# Design review: a nanobody against an anti-sigma factor antagonist

The target was an anti-sigma factor antagonist from Deferribacterales, and the sequence used may represent a single domain. The site was a mostly helical surface where hydrophobic side chains lay among polar and charged ones.

Target sequence: MNVKNVNGKNVAYLEGEINAQTGAQVKAEINTLLNKGDSVILSFKSVVYMNSSGLREIIDLFKTASKNKKEVSLCDMNSDIREMFSFTGLDKVFKIYDTEAAAIG

Starting nanobody (VHH): DVQLVESGGGLVQAGGSLRLSCAASGFTDSYAVYYWGRQAPGKGREWVSGIFDAGPYTAYASSVKGRFTISRDNAKNTLYLQMNNLKPEDTALYYCARLDIEDDGDFDFYWGQGTQVTVSS

Co-folded model of the target and the binder:
């Protein structure tokens, strides 16, 4: 997973498929980043697919971040992944941006 | 086995308040989103408010923001909707819902039967 600091904010670039196995890896790496910082932006620009098991790992990451008063934002989702957040209602409770630029602010 | 049972509806004058409850039973506590929806006569279902288990993540439809507050008591397995400054347009059947995000690639939706809220002018 590639991580860049852009204007003082960490952007983590997720890739490929997010499922139970790869989602757990993402969760572990992002939790490590959040031990050292207050926020992270997850870029889905190179993510082609996510299933409900992967979504559960992302939810778990958000739960941990919220408990520790850390911020996680999402950006650059393809339409299928965006629709998953929409029909679950999670798009109304999580910070989701159309672009990385919008997430950075 | 699993149930969502709403209560607290009734008739109230405009400007008044009501608190709805939704008792959840038979569910395992993991990977769920709870929300309130409503259905006015002759209309489709409208999402009203949602709460994700890890606060402070709550969200509201623009039509109710600032007037309604969602909360959940994990010890009682009960979801609440505090409705203040009620308007005739808030008249609807209010139902709670739970979405389970399963580890097998599926999503399961559960719905209560609803409780009627009627706001008179």
């Amino acid at each position: 997973m590639n991580v860049k600091n852009v204007n003082g904010k960490n952007v983590a670039y997720l890739e490929g498929e997010i499922n139970a196995q790869t989602g757990a890896q993402v969760k572990a790496e992002i939790n490590t980043l959040l031990n050292k910082g207050d926020s992270v932006i997850l870029s889905f620009k190179s993510v082609v697919y996510m299933n409900s098991s992967g979504l559960r790992e992302i939810i778990d990451l958000f739960k941990t971040a919220s408990k520790n008063k850390k911020e996680v934002s999402l950006c650059d989702m393809n339409s299928d992944i965006r629709e998953m957040f929409s029909f679950t209602g999670l798009d109304k409770v999580f910070k989701i941006y159309d672009t990385e630029a919008a997430a950075i602010g | 086995d699993v149930q969502l049972v709403e209560s607290g509806g009734g008739l109230v004058q405009a400007g008044g308040s009501l608190r709805l409850s939704c008792a959840a039973s038979g569910f395992t506590d993991s990977y769920a989103v709870y929300y309130w929806g409503r259905q006015a006569p002759g209309k489709g279902r409208e999402w009203v408010s949602g709460i994700f288990d890890a606060g402070p993540y709550t969200a509201y439809a623009s039509s109710v923001k600032g007037r309604f507050t969602i909360s959940r008591d994990n010890a009682k397995n009960t979801l609440y909707l505090q409705m203040n400054n009620l308007k005739p347009e808030d008249t609807a059947l209010y139902y709670c819902a739970r979405l389970d995000i399963e580890d097998d690639g599926d999503f399961d939706f559960y719905w209560g039967q609803g409780t009627q809220v009627t706001v008179s002018s």

All structures and binding effects here were computed rather than measured, so they may be mistaken. Residues are numbered sequentially along each chain, without an antibody numbering scheme.

In the starting design, the binder's CDR1 lay against target R56, I59, D60 and L90, while CDR2 reached the area around target F62, K63 and V93. CDR3 covered target S52 through I59 on one side and M84, F87 and T88 on the other. Each new design was made by editing the incumbent, meaning the best binder so far, and was compared with it.

## CDR1 and CDR3 around target L55, T88 and L90

The first design carried V33L, and predicted binding was essentially unchanged. Valine and leucine at this CDR1 position both rested against target L90, so the longer side chain found no new partner. Elsewhere, binder Y57 lost its contact with target F94. The starting design remained the incumbent.

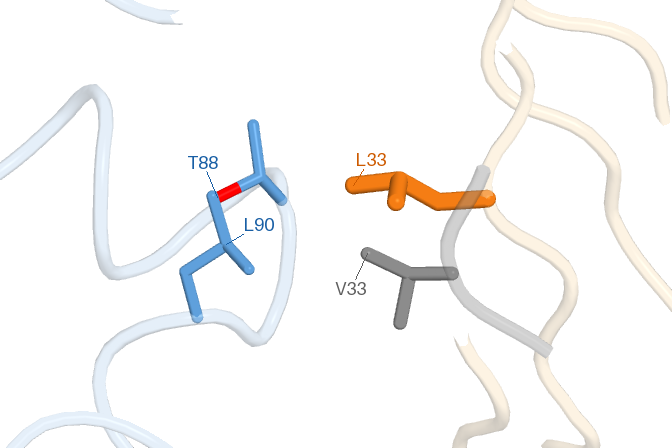
V33L is shown near target T88 and L90, with the old side chain gray, the new one orange and target residues blue. Only one of the repeated predictions is pictured each time, with dashes for its possible hydrogen bonds; the text goes by what most predictions agree on, which may be fewer bonds.

F107N+F109V had a negative predicted effect. In CDR3, binder F107 had nestled among target S52, L55, M84, F87 and T88, with binder F109 also touching target F87. The variant could not be placed reliably. Removing aromatic rings from this largely hydrophobic patch was a plausible cost, though neither edit could be blamed alone.

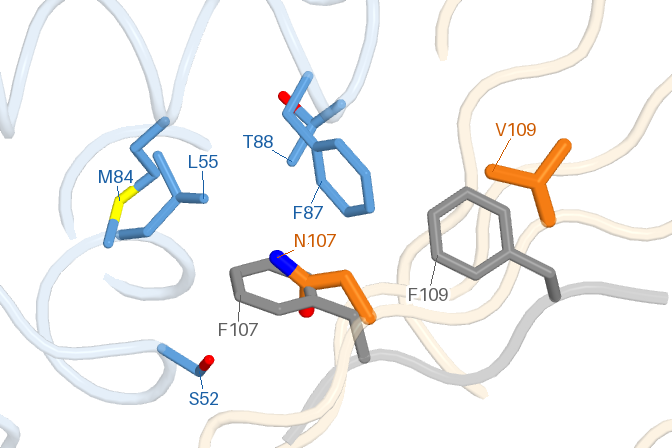
F107N+F109V is shown with target S52, L55, M84, F87 and T88.

With V33H+E102Y, predicted binding was reduced. Binder V33 had touched target L90, and the backbone of binder E102, in CDR3, had hydrogen-bonded to target S52. No dependable arrangement emerged for the new residues. A polar histidine may have suited the leucine neighbour poorly, but the tyrosine could also have been responsible.

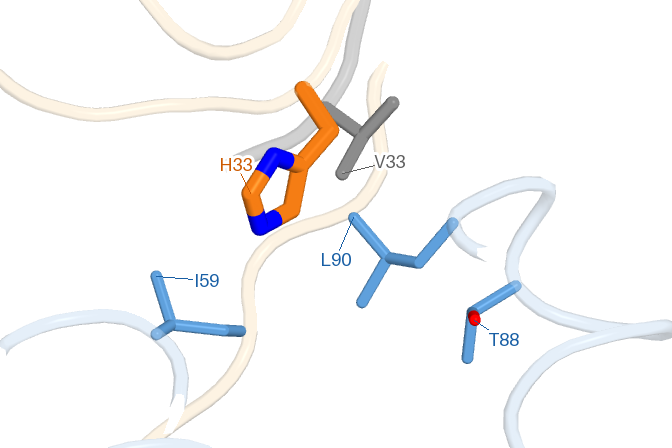
V33H is overlaid on the earlier design's pose, beside target I59, T88 and L90.

The I101Y design was expected to be a weaker binder. The CDR3 isoleucine had fitted against target S52, L55, R56 and I59, with a backbone hydrogen bond to R56. The variant's position was uncertain, but a long, rigid tyrosine was probably hard to accommodate where a branched aliphatic side chain had sat.

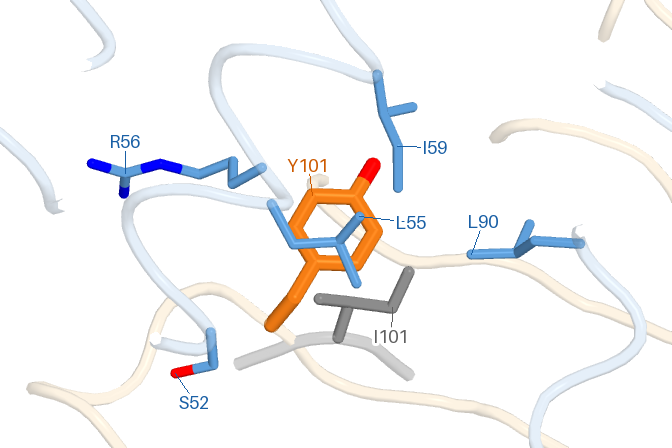
I101Y appears among target S52, L55, R56, I59 and L90.

## The CDR2 face and its neighbouring loops

With Y57T+F107I, the modelled interface deteriorated. Binder Y57, in CDR2, had lain across target F62, S66, V93 and F94, while binder F107 occupied the patch around target M84 and F87. Both rings became smaller, beta-branched side chains, and the complex had no trustworthy geometry. Lost packing at either position could explain the result.

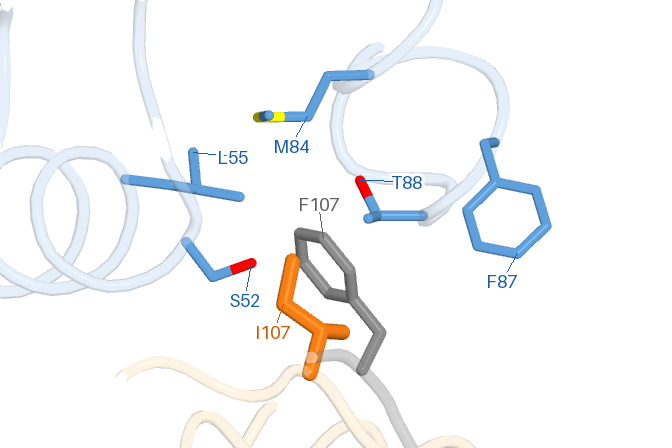
F107I is drawn with target S52, L55, M84, F87 and T88.

Y31K+Y57F reduced predicted binding. Binder Y31, in CDR1, had leaned on target R56, I59 and D60, and binder Y57 had covered the area around target F62 and V93. Where the replacements settled was unclear. Lysine would have removed a broad packing surface and brought a positive charge near target R56, while phenylalanine removed a hydroxyl, but this design alone could not separate the two effects.

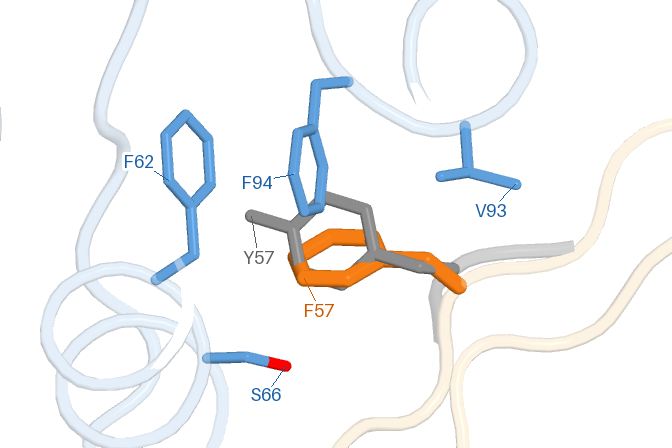
Y57F is superimposed on the earlier design's pose, with target F62, S66, V93 and F94.

For A54G+D104E, the predicted effect was negative. Binder A54 in CDR2 had made no consistent target contact, and binder D104 in CDR3 had only grazed target S52 and S53. The variant's placement was unresolved, and these sparse contacts did not explain the decline.

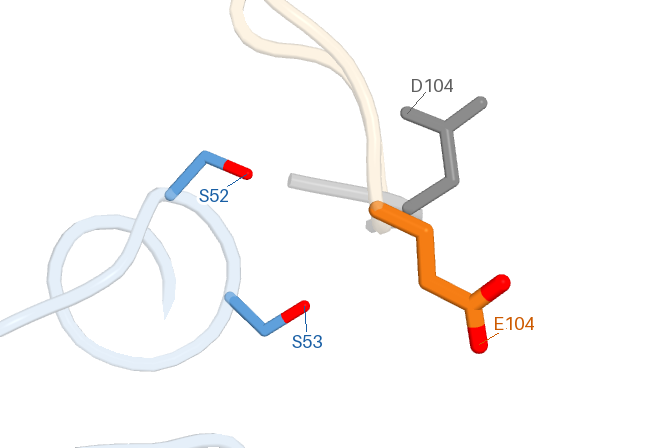
D104E is shown beside target S52 and S53.

Y57R was expected to give a weaker binder. The tyrosine ring had met a mostly nonpolar group of target residues, F62, V93 and F94, along with S66. The arginine could not be located with any certainty. A flexible, charged side chain was probably a poor substitute for a ring on that surface, particularly with target K63 nearby.

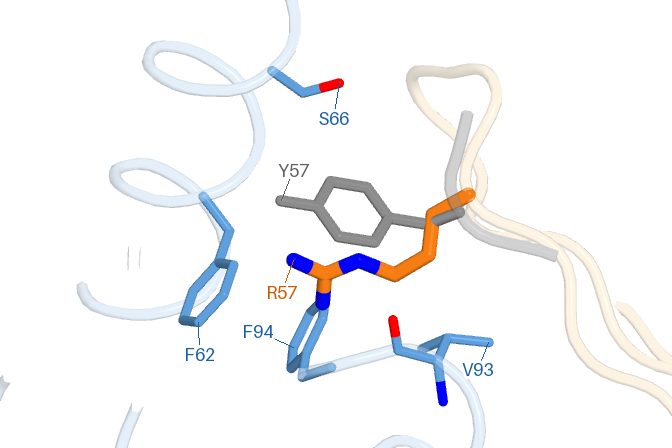
Y57R is laid onto the earlier design's pose, next to target F62, S66, V93 and F94.

After Y31A+F52G, predicted binding was reduced. Binder Y31 had covered target R56, I59 and D60, and binder F52, in CDR2, had pressed against target I59, K63 and F94. The model gave no settled orientation for the variant. Alanine and glycine could hardly have filled the space left by two rings, and glycine may also have loosened the loop, but each edit's share was unknown.

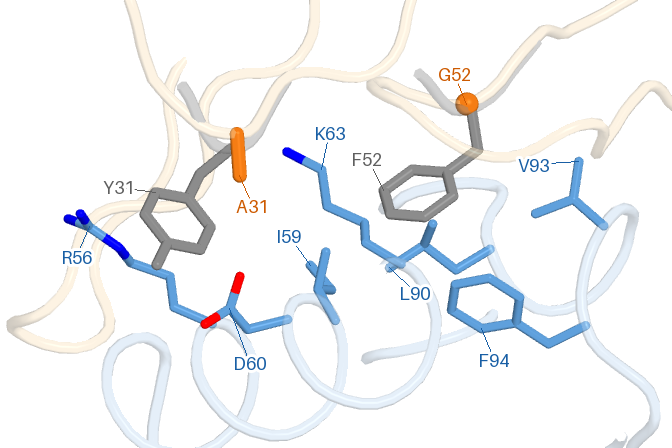
Y31A+F52G is overlaid on the earlier design's pose, with target R56, I59, D60, K63, L90, V93 and F94.

Y57F on its own improved predicted binding, and this design became the incumbent. The phenylalanine kept the tyrosine's contacts with target F62, S66 and V93, and touched target K63 in place of F94. Retaining the ring while dropping the hydroxyl probably suited this largely nonpolar surface, since a hydroxyl is costly to bury without a hydrogen-bond partner. The result also pointed to Y31K as the harmful part of the earlier Y31K+Y57F pair.

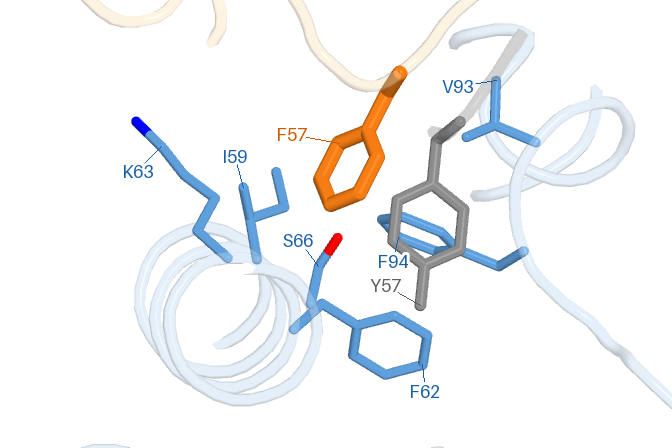
Y57F appears with target I59, F62, K63, S66, V93 and F94.

## Around target F87 and T88

With F107P, the modelled interface deteriorated sharply. The phenylalanine had spanned target S52, L55, M84, F87 and T88, and no credible placement was found for the proline variant. Proline has far less reach, restricts the backbone and lacks an amide hydrogen, so it may have both emptied the patch and distorted CDR3. This edit isolated position 107, which had previously been changed only in pairs.

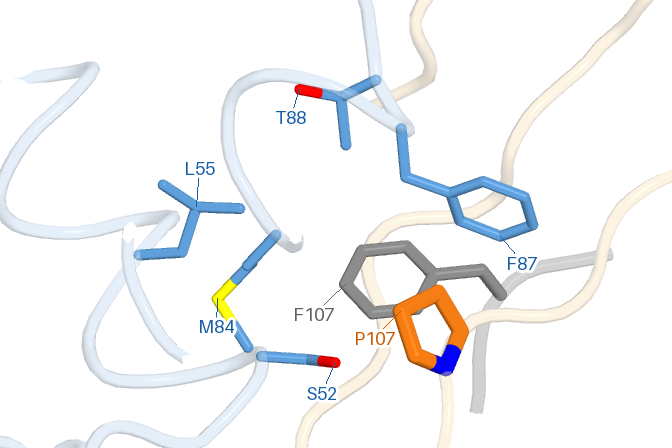
F107P is shown among target S52, L55, M84, F87 and T88.

Y35T had a strongly negative predicted effect. This CDR1 tyrosine had no persistent contact with the target, and the threonine variant's position was indeterminate, so direct contacts did not account for the loss. The ring may have supported the binder's own loops in a way that a small threonine could not.

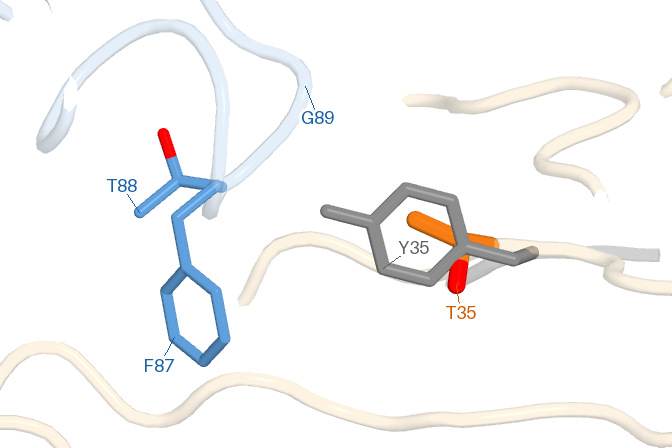
Y35T is drawn with target F87, T88 and G89.

## CDR2 against target I59, F62 and K63

The A54F+G55V design was expected to be a much stronger binder, and it became the incumbent, with Y57F retained. In the previous incumbent, neither A54 nor G55 had held a steady contact with the target. Now binder F54 lay against target I59 and L90, and binder V55 against target F62 and K63.

The neighbours adjusted as well. Binder F52 left target I59 and picked up G89 and V93, binder Y31 gained a contact with target I59, and binder F57 lost its contact with target K63. The larger hydrophobic side chains probably covered nonpolar surface that alanine and glycine could not reach, including the aliphatic stem of the lysine. Because the edits arrived together, the gain could only be assigned to the pair.

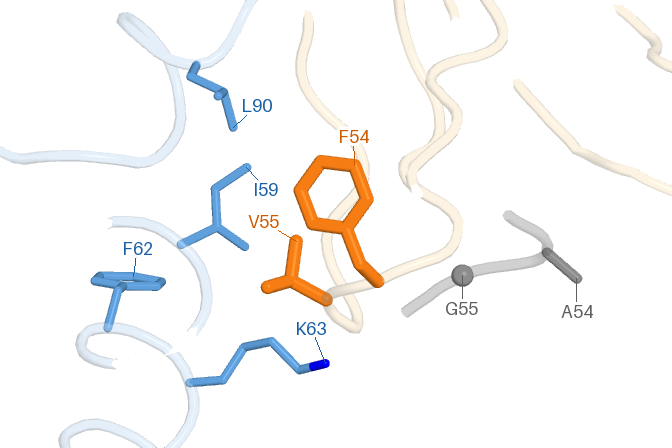
A54F+G55V is shown with target I59, F62, K63 and L90, with the old binder laid onto the new pose.

## The edge at target S52, S53 and R56, and the surface at L90 and V93

D104H reduced predicted binding. The aspartate had brushed target S52 and S53, and the histidine only brushed S53, a difference too small to explain the outcome. Losing a negative charge in the loop near target R56, or changing the shape of that loop, may have contributed.

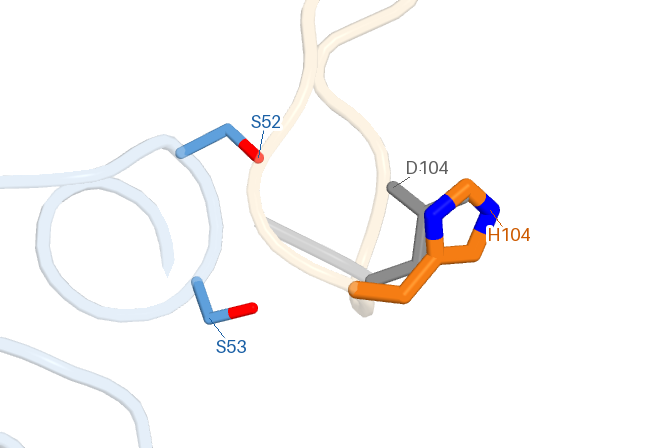
D104H appears beside target S52 and S53.

For E102R, the predicted effect was positive, and the edit was carried into the incumbent. Arginine kept the backbone hydrogen bond that glutamate had made to target S52, while the adjacent binder I101 gained a contact with target T88. The arginine side chain had no evident target partner of its own. The benefit may therefore have been indirect, perhaps through relief of charge repulsion in a loop that also held binder D103, D104 and D106.

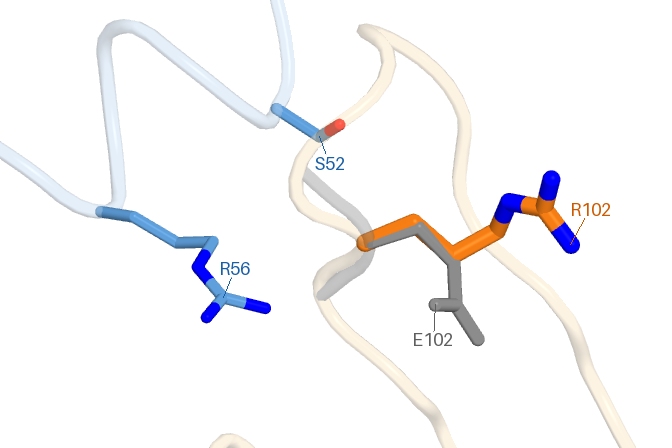
E102R is shown with target S52 and R56.

D29F+F52N was expected to make a far weaker binder. In the incumbent, binder D29 in CDR1 formed a salt bridge with target R56, whereas the phenylalanine found no lasting contact. Binder F52 had rested on target G89, L90 and V93, but the asparagine only skimmed V93. Binder I101 also lost its contact with target T88. Both a charge pair and a stretch of hydrophobic packing had gone, and either or both could have caused the drop.

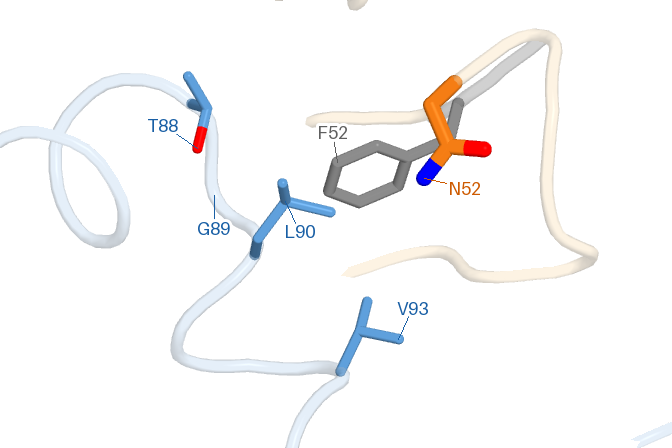
F52N is drawn near target T88, G89, L90 and V93.

D103E left predicted binding about the same, and the incumbent was retained. Aspartate and glutamate at this CDR3 position both lay against target R56, and the glutamate variant added a backbone hydrogen bond to target S53. The position seemed to tolerate either length of acidic side chain, and the extra bond brought no clear advantage.

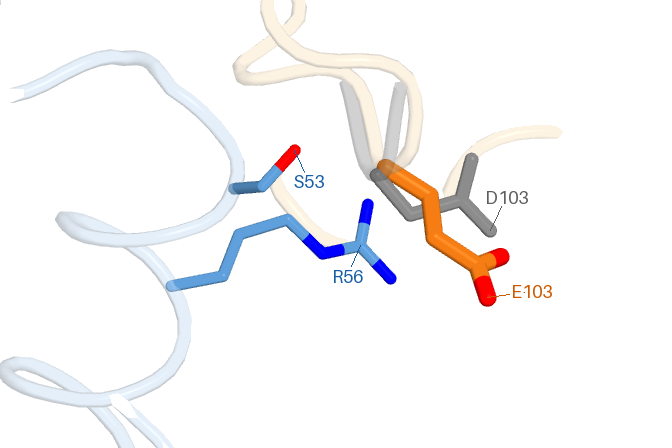
D103E appears next to target S53 and R56.

With R102Y, predicted binding was greatly reduced. The backbone hydrogen bond to target S52 survived, so the contacts did not explain the loss. Glutamate and arginine are both flexible and readily solvated, and a bulky ring may have suited this part of the loop less well. That reading was consistent with the earlier V33H+E102Y result, although it did not clear the histidine in that pair.

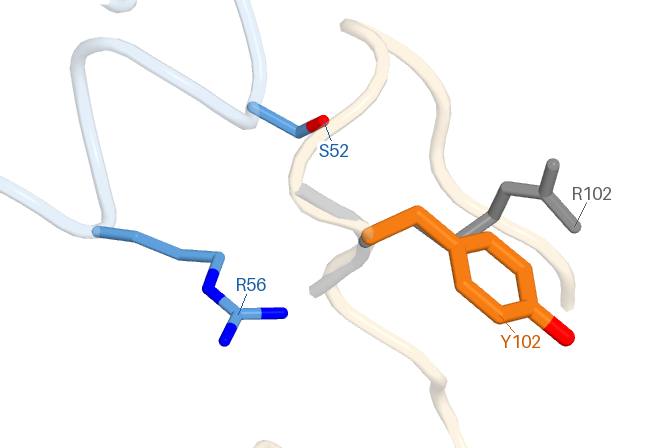
R102Y is shown beside target S52 and R56.

## The whole interface

The best design overall was A54F+G55V+Y57F+E102R. It was expected to be a much stronger binder than the starting nanobody, and its interface was modelled with confidence.

Final nanobody: DVQLVESGGGLVQAGGSLRLSCAASGFTDSYAVYYWGRQAPGKGREWVSGIFDFVPFTAYASSVKGRFTISRDNAKNTLYLQMNNLKPEDTALYYCARLDIRDDGDFDFYWGQGTQVTVSS

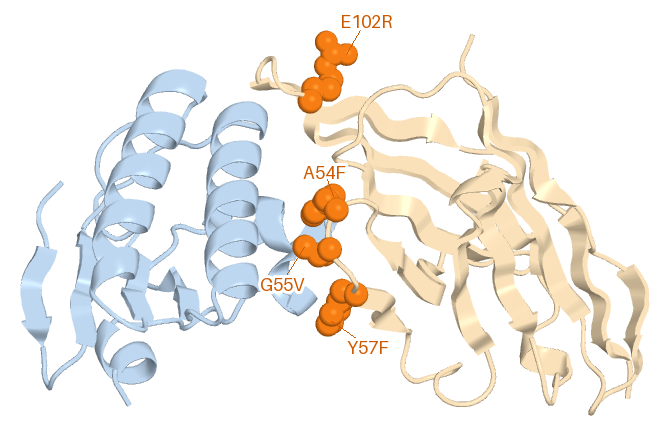
The whole final complex is shown with the target pale blue, the binder pale orange and the side chains that differ from the start as orange spheres.

The predictions favored broad hydrophobic coverage of the target's helices by CDR2. In the final model, binder F52 met target G89, L90 and V93, binder F54 met target I59 and L90, and binder V55 met target F62 and K63. Binder F57 now lay against target K92 and V93, with binder W47 and A59 also beside that lysine. At position 57, phenylalanine was preferred to tyrosine, and tyrosine to arginine.

In CDR3, the predictions favored keeping the branched aliphatic I101 near target L55 and R56, and the aromatic F107 against target L55, M84, F87 and T88. Binder R102, G105 and D106 held target S52 through backbone hydrogen bonds, with arginine the best of the residues tried at 102. Target R56 was flanked by a salt bridge from binder D29, an acidic side chain at binder position 103 and the ring of binder Y31, which also hydrogen-bonded to target D60.

The changes to avoid, on these predictions, were tyrosine at binder positions 101 or 102, proline at 107, arginine at 57, histidine at 104 and probably lysine at 31. Every paired design that removed an interface ring also had reduced predicted binding. The predictions favored leaving binder Y35 in place too, even though it had no steady contact with the target.